The surface that this binder covers on its target, a hydrolase from Hyphomicrobiales, is a patchwork of helices and loops where charged side chains lie alongside nonpolar ones. The binder, a 91-residue miniprotein, meets it with its first two helices. All structures here are computed, and changes in binding are judged by prediction rather than measured in an experiment.

Target sequence: MGPPTLYLDVDGVVTTVGYQRQAGKDTLNPAQVALVAALVREFDARVVVSSTWRVDDCRPTLVEAGLPENCFHPDWRTAILPTSRDAETGGMLPAEQAGRGDEITEHATRNRITHYLVLDDVEVGPAHAGRHVRPLAEAGLREADVALARSRLARM

Starting binder: MTELERKVKLYDYELYLIENDLERLRRVIERGESGLEDIIEHMKNMIRLLEAYAKQIIAMDPSLEEKLGGQIANLFKTANDIEELYKRKQQ

Structure prediction before any mutation:
Amino acid sequence: MGPPTLYLDVDGVVTTVGYQRQAGKDTLNPAQVALVAALVREFDARVVVSSTWRVDDCRPTLVEAGLPENCFHPDWRTAILPTSRDAETGGMLPAEQAGRGDEITEHATRNRITHYLVLDDVEVGPAHAGRHVRPLAEAGLREADVALARSRLARM
Amino acid sequence: MTELERKVKLYDYELYLIENDLERLRRVIERGESGLEDIIEHMKNMIRLLEAYAKQIIAMDPSLEEKLGGQIANLFKTANDIEELYKRKQQ
Repeated sequence: MGPPTLYLDVDGVVTTVGYQRQAGKDTLNPAQVALVAALVREFDARVVVSSTWRVDDCRPTLVEAGLPENCFHPDWRTAILPTSRDAETGGMLPAEQAGRGDEITEHATRNRITHYLVLDDVEVGPAHAGRHVRPLAEAGLREADVALARSRLARM
Repeated sequence: MTELERKVKLYDYELYLIENDLERLRRVIERGESGLEDIIEHMKNMIRLLEAYAKQIIAMDPSLEEKLGGQIANLFKTANDIEELYKRKQQ
């Protein structure tokens, strides 16, 4: 019965390649961060970063862009799981690899998280069906995505 | 948009993200963090996937070989430089 967990991607959600090319490398879109912040405040949610940004401590950057300082889960980022070398080729784009879903499953299992939503522009697999809000990568998070996220969080 | 144009757009998108990820990894290593072997291997694997995708594009338009080949070579050089830095930091 604890607060919900939000597994948060960065690129394609709270920033885009297009936004960064105009506003600068490694810049977050404050309007999109504000949409996440609204969900966090509404549901008292805890954020877990599931982005490649998590190789560095990106929490200060997210807070500066508008996330509440105290919104992060104590285990604030998913682990990076090894990619199988034998299965890594075959014409796939890096983003088409389904490792993101396994990383979320590992984090949720280890932390006994059952009330969660995934905000991610990439495929996360059927284990997360009904728990995945998927913005278009070139657009990032929009109001319609937030409405869907809000609806799903309210029903859990 | 043609199939070639679509593939090039997706390739450019992924190239940009991989370049940024490598820069983040370098900064973390420069601070002396340890336990990064899996992350370094992950980045090398992502470069290999992009290289395979680039080869498909080059097969469709050989005139792109110099540009894409150069970009992929630069990514591998960057990843190798990062790995060497990491090894020096670990002594």

Helix 1 of the binder reaches target residues including V17, K25, D26, T52, W53, V55 and D56, while helix 2 lies mainly along the stretch from target I80 to P94. Each step mutates the current lead, the best design so far, and is compared with it.

## Step 1: E14A and R24K

Together, E14A and R24K in helix 1 make the modelled interaction much weaker. In the starting design, binder E14 rests against target P94 and A95, while binder R24 forms a salt bridge with target D26 and lies against W53 and V55. The variant cannot be placed reliably on the target, so its contacts are unknown. Alanine removes most of a side chain, and lysine keeps arginine's charge but lacks its flat guanidinium group. Either change could be responsible, and neither is kept.

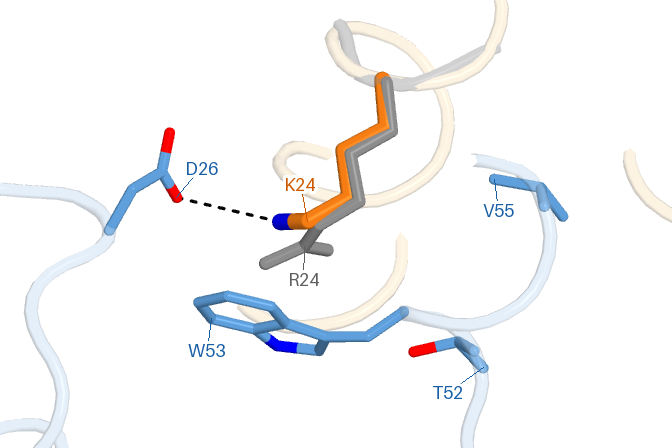
Binder mutation R24K, with the old side chain in gray, the new one in orange and target D26, T52, W53 and V55 in blue. In every panel, a dashed line is a polar contact in that particular model; a bond that most other predictions lack is treated as absent in the text.

## Step 2: R24N

On its own, R24N is predicted to diminish binding sharply. Again, no dependable binding arrangement emerges. Asparagine is short and neutral, so it probably replaces neither the charge pairing with target D26 nor the long contact surface offered to W53 and V55. The starting design remains the current lead.

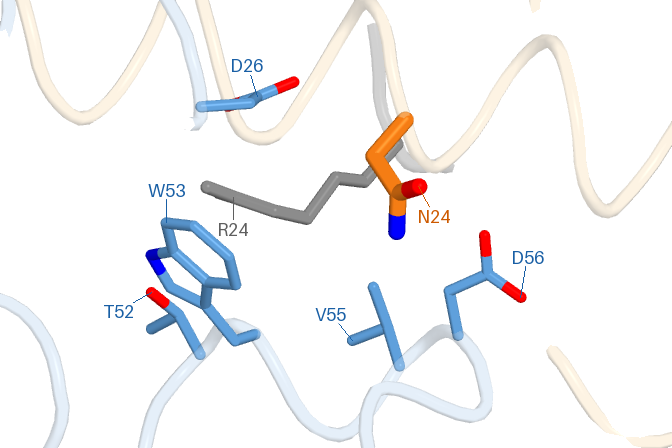
R24N overlaid on the earlier design's pose, near target D26, W53 and V55.

## Step 3: M43F

The modelled interface improves with M43F in helix 2. The methionine has no consistent contact with the target, whereas the phenylalanine settles against target V55, and binder I39 gives up its own contact with that valine. A rigid aromatic ring plausibly covers this nonpolar spot better than a flexible methionine. This variant becomes the current lead.

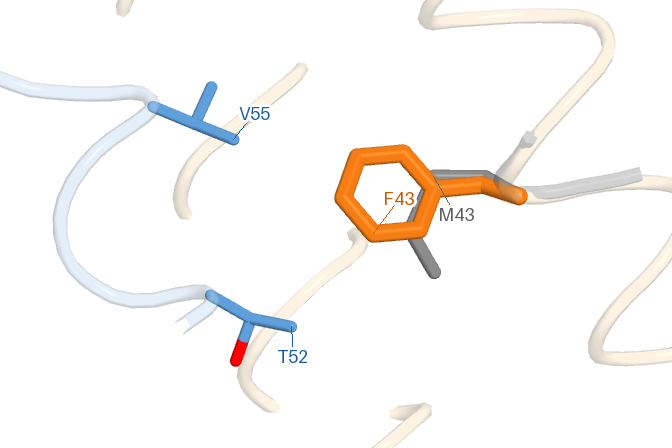
M43F beside target T52 and V55.

## Step 4: I39L

With I39L, one turn earlier in helix 2, the modelled interface deteriorates badly. Both side chains lean on target I80. Changes appear instead along helix 1: binder Y16 and N20 gain hydrogen bonds to target Q20 and K25, but Y16 loses target R21, binder L17 loses target V17, and binder E23 comes near the like-charged target D26. Moving the side chain's branch point may shift how the binder sits, though the local contact does not explain so large an effect. Isoleucine stays.

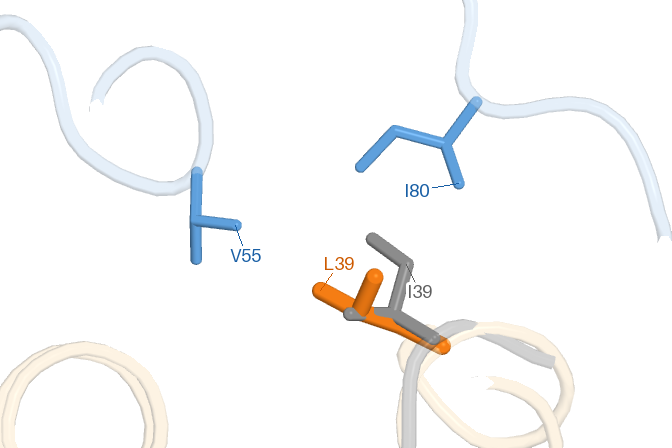
I39L with target V55 and I80.

## Step 5: V28W

V28W, late in helix 1, leaves the modelled interaction far weaker. The valine fits against target V55 and D56, and with tryptophan in its place the prediction finds no convincing way to seat the binder. The likely reason is that the large ring needs more room than this site offers. The mutation is dropped.

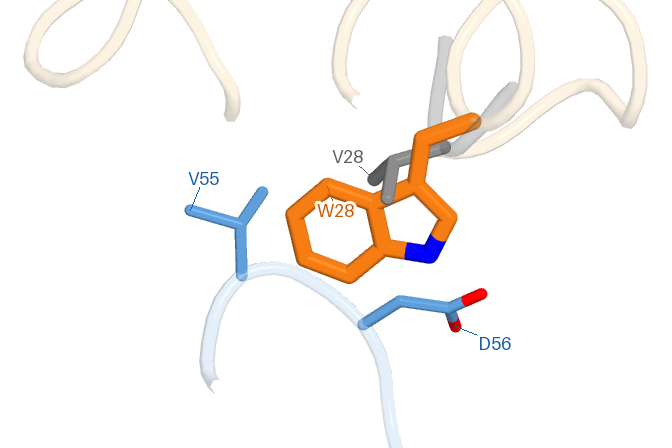
V28W next to target V55 and D56.

## Step 6: N20S and V28R

Combining N20S and V28R in helix 1 is predicted to diminish binding greatly. Binder N20 lies against target K25, and serine hydrogen-bonds to that lysine instead. The arginine at binder position 28 hydrogen-bonds to the backbone of target V55 and still contacts D56, but it also brings its positive charge close to target R77.

Farther away, binder R6 gains a salt bridge with target E96, while binder Y16 and L17 lose target R21 and V17, respectively. Bulk and charge repulsion at position 28 may outweigh the new polar bonds, but the two mutations cannot be separated here. The current lead is unchanged.

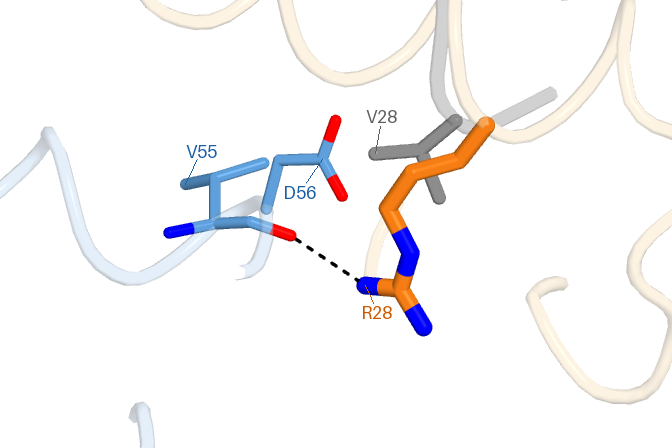
V28R alongside target V55 and D56.

## Step 7: R24L

The modelled interaction gets much weaker with R24L. In the current lead, this arginine pairs with target D26 and rests on W53, while the leucine variant has no trustworthy placement. Leucine could in principle sit against a tryptophan, but it offers nothing to an aspartate, suggesting that nonpolar contact alone is insufficient here. Arginine is retained.

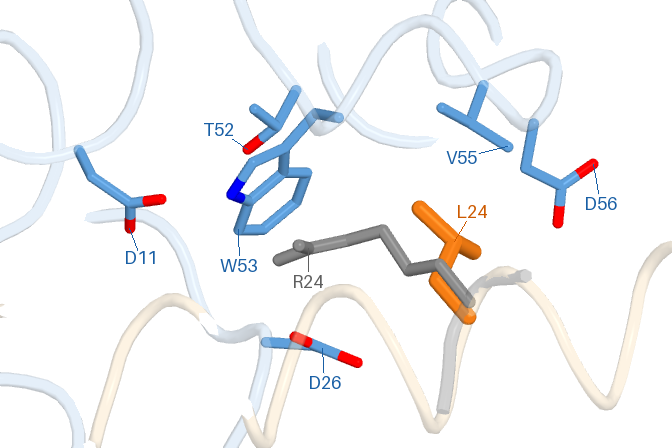
R24L superimposed on the earlier design's pose, among target D26, T52, W53 and V55.

## Step 8: R24G

R24G causes a severe deterioration of the modelled interface, and the binder's position becomes uncertain. Glycine has no side chain to reach target D26 or W53, and it can also loosen a helix. Since helix-friendly leucine fares poorly too, the missing arginine contacts are the simpler explanation. This variant is set aside.

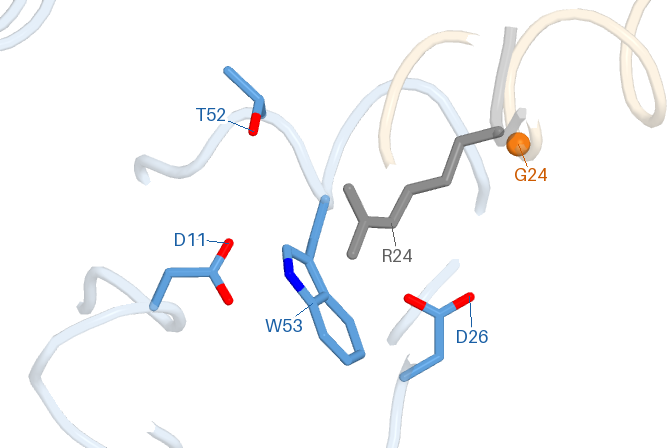
R24G laid over the earlier design's pose, with target D11, D26, T52 and W53.

## Step 9: V28F

Predicted binding diminishes steeply with V28F. Where valine nestles against target V55 and D56, phenylalanine yields no reliable complex, which fits the crowding inferred for tryptophan. The same ring helps beside target V55 when it comes from binder position 43, so the direction of approach seems to matter as much as the chemistry. Valine stays.

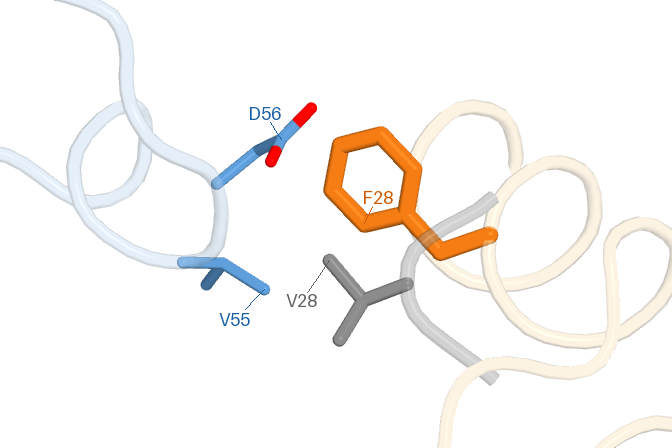
V28F near target V55 and D56.

## Step 10: Y13D and L49G

Y13D in helix 1 and L49G in helix 2 are together predicted to boost binding. The aspartate preserves the tyrosine's contact with target V17 and adds a salt bridge to target R21. Binder L49 lies against target P94 and Q97, whereas the glycine only grazes T89 and P94. The new charge pair may help, or removing the leucine may let helix 2 settle more comfortably, but neither mutation is tested alone. Both join M43F in the current lead.

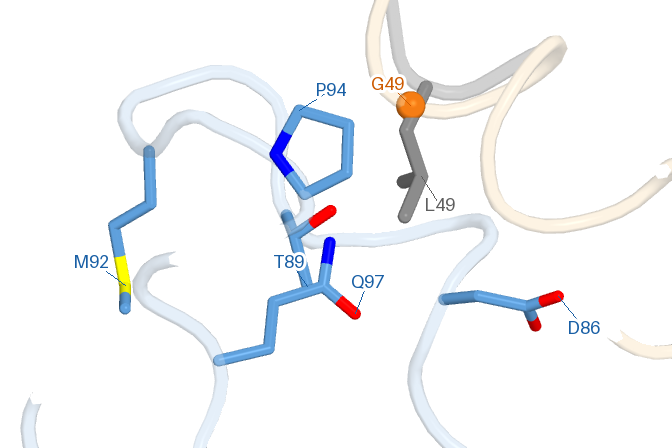
L49G facing target T89, P94 and Q97.

## Step 11: N45H and Q56N

The modelled interaction holds about steady with N45H and Q56N, both in helix 2. Histidine turns a glancing contact with target T83 into a fuller one, while either amide at binder position 56 merely brushes target G90 and G91. These light contacts appear to contribute little, and the pair is not carried forward.

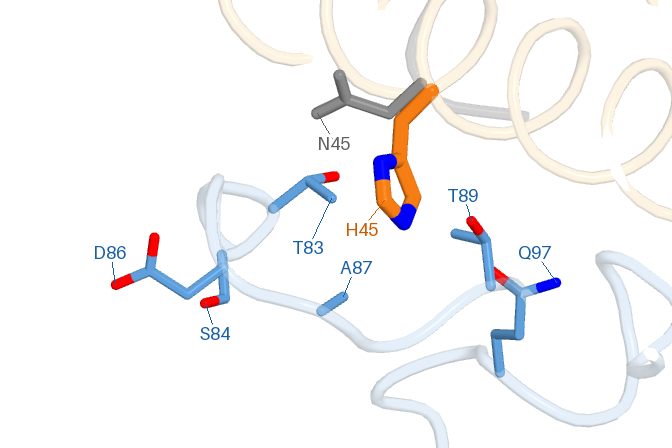
N45H with target T83, S84, D86 and their neighbours.

## Step 12: I39P

I39P makes the modelled interaction stronger. Proline contacts target I80 just as isoleucine does, and the gains appear nearby: binder E41 now meets target P82, and binder H42 hydrogen-bonds to the backbone of target L81. Binder L10, meanwhile, loses its contact with target L93.

Proline usually disrupts the middle of a helix but is often tolerated near the beginning, as it is here in helix 2. Its constrained backbone may angle the helix toward the target loop in a way that leucine at this position does not. The mutation enters the current lead.

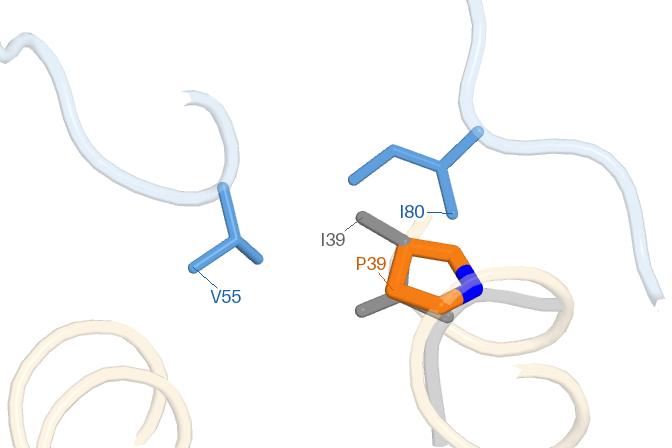
I39P beside target V55 and I80.

## Step 13: N20Q

Predicted binding is essentially unchanged by N20Q in helix 1. The longer amide lies against target K25 as the shorter one does, so the local chemistry is preserved. Elsewhere, binder L50 gains a contact with target P94 and binder R24 loses one with target V55, changes that may offset each other. The current lead keeps its asparagine.

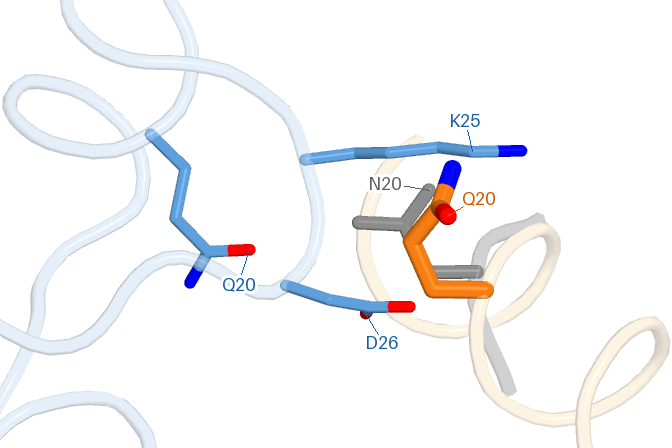
Binder mutation N20Q with target Q20, K25 and D26.

## Step 14: E23K

Reversing a charge in helix 1 with E23K makes little difference to the modelled interface. A salt bridge to target K25 gives way to two positive charges near each other, so the contacts alone would suggest a penalty. Perhaps water screens these flexible side chains, making both attraction and repulsion small. Glutamate is retained.

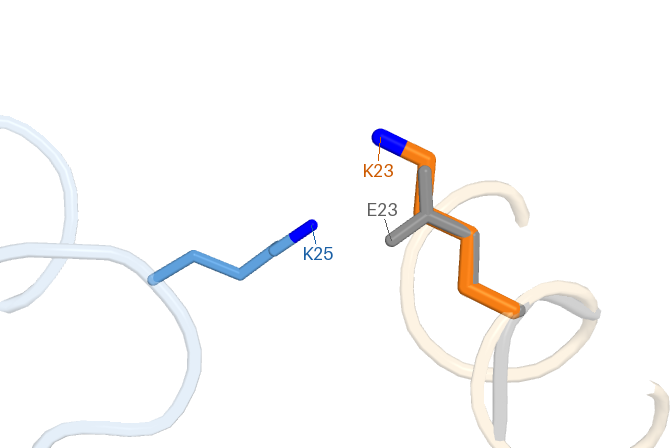
E23K opposite target K25.

## Step 15: R48M and A52H

With R48M and A52H in helix 2, the modelled interaction is about as strong as before. In the current lead, binder R48 has no persistent target contact, and methionine only just reaches target A87. Binder A52 skims target A87 and G90, and histidine skims G90 alone. Both positions seem too peripheral to matter much, and neither mutation is adopted.

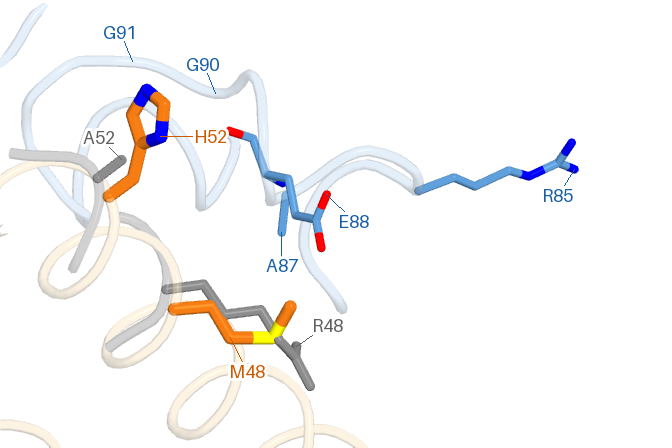
R48M and A52H near target A87, E88 and G90.

## What the target asks of a binder

The best design of the series comes from step 12 and carries Y13D, I39P, M43F and L49G. Its interface is modelled with confidence, and its predicted binding is far stronger than that of the starting design.

Final binder: MTELERKVKLYDDELYLIENDLERLRRVIERGESGLEDPIEHFKNMIRGLEAYAKQIIAMDPSLEEKLGGQIANLFKTANDIEELYKRKQQ

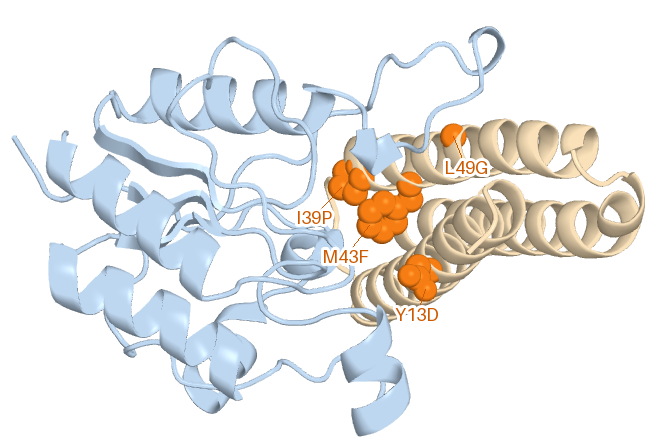
The final complex, with the target in pale blue, the binder in pale orange and the side chains that differ from the start as orange spheres.

The predictions favor arginine at binder position 24, where one side chain pairs with target D26 and covers W53 and V55. Asparagine, leucine and glycine there each sharply diminish predicted binding, as does lysine in combination with E14A. Around it, binder R27 and R31 form salt bridges with target D26 and D56, binder D21 hydrogen-bonds to target T52, and binder Y16 and L17 cover target V17, although none of these positions is varied.

On helix 2, the predictions favor phenylalanine at position 43, against target T52 and V55, and proline at 39, beside the target loop from I80 to P82. Binder D13 and G49 are favored as a pair, though the salt bridge from D13 to target R21 does not persist in the final model. The mutations tried at binder positions 23, 45, 48, 52 and 56 make little difference, as does glutamine at 20.

Besides replacing binder R24, the changes to avoid are leucine at 39 and aromatic rings, and possibly arginine, at 28. There, next to target D56, the predictions favor a compact side chain such as valine.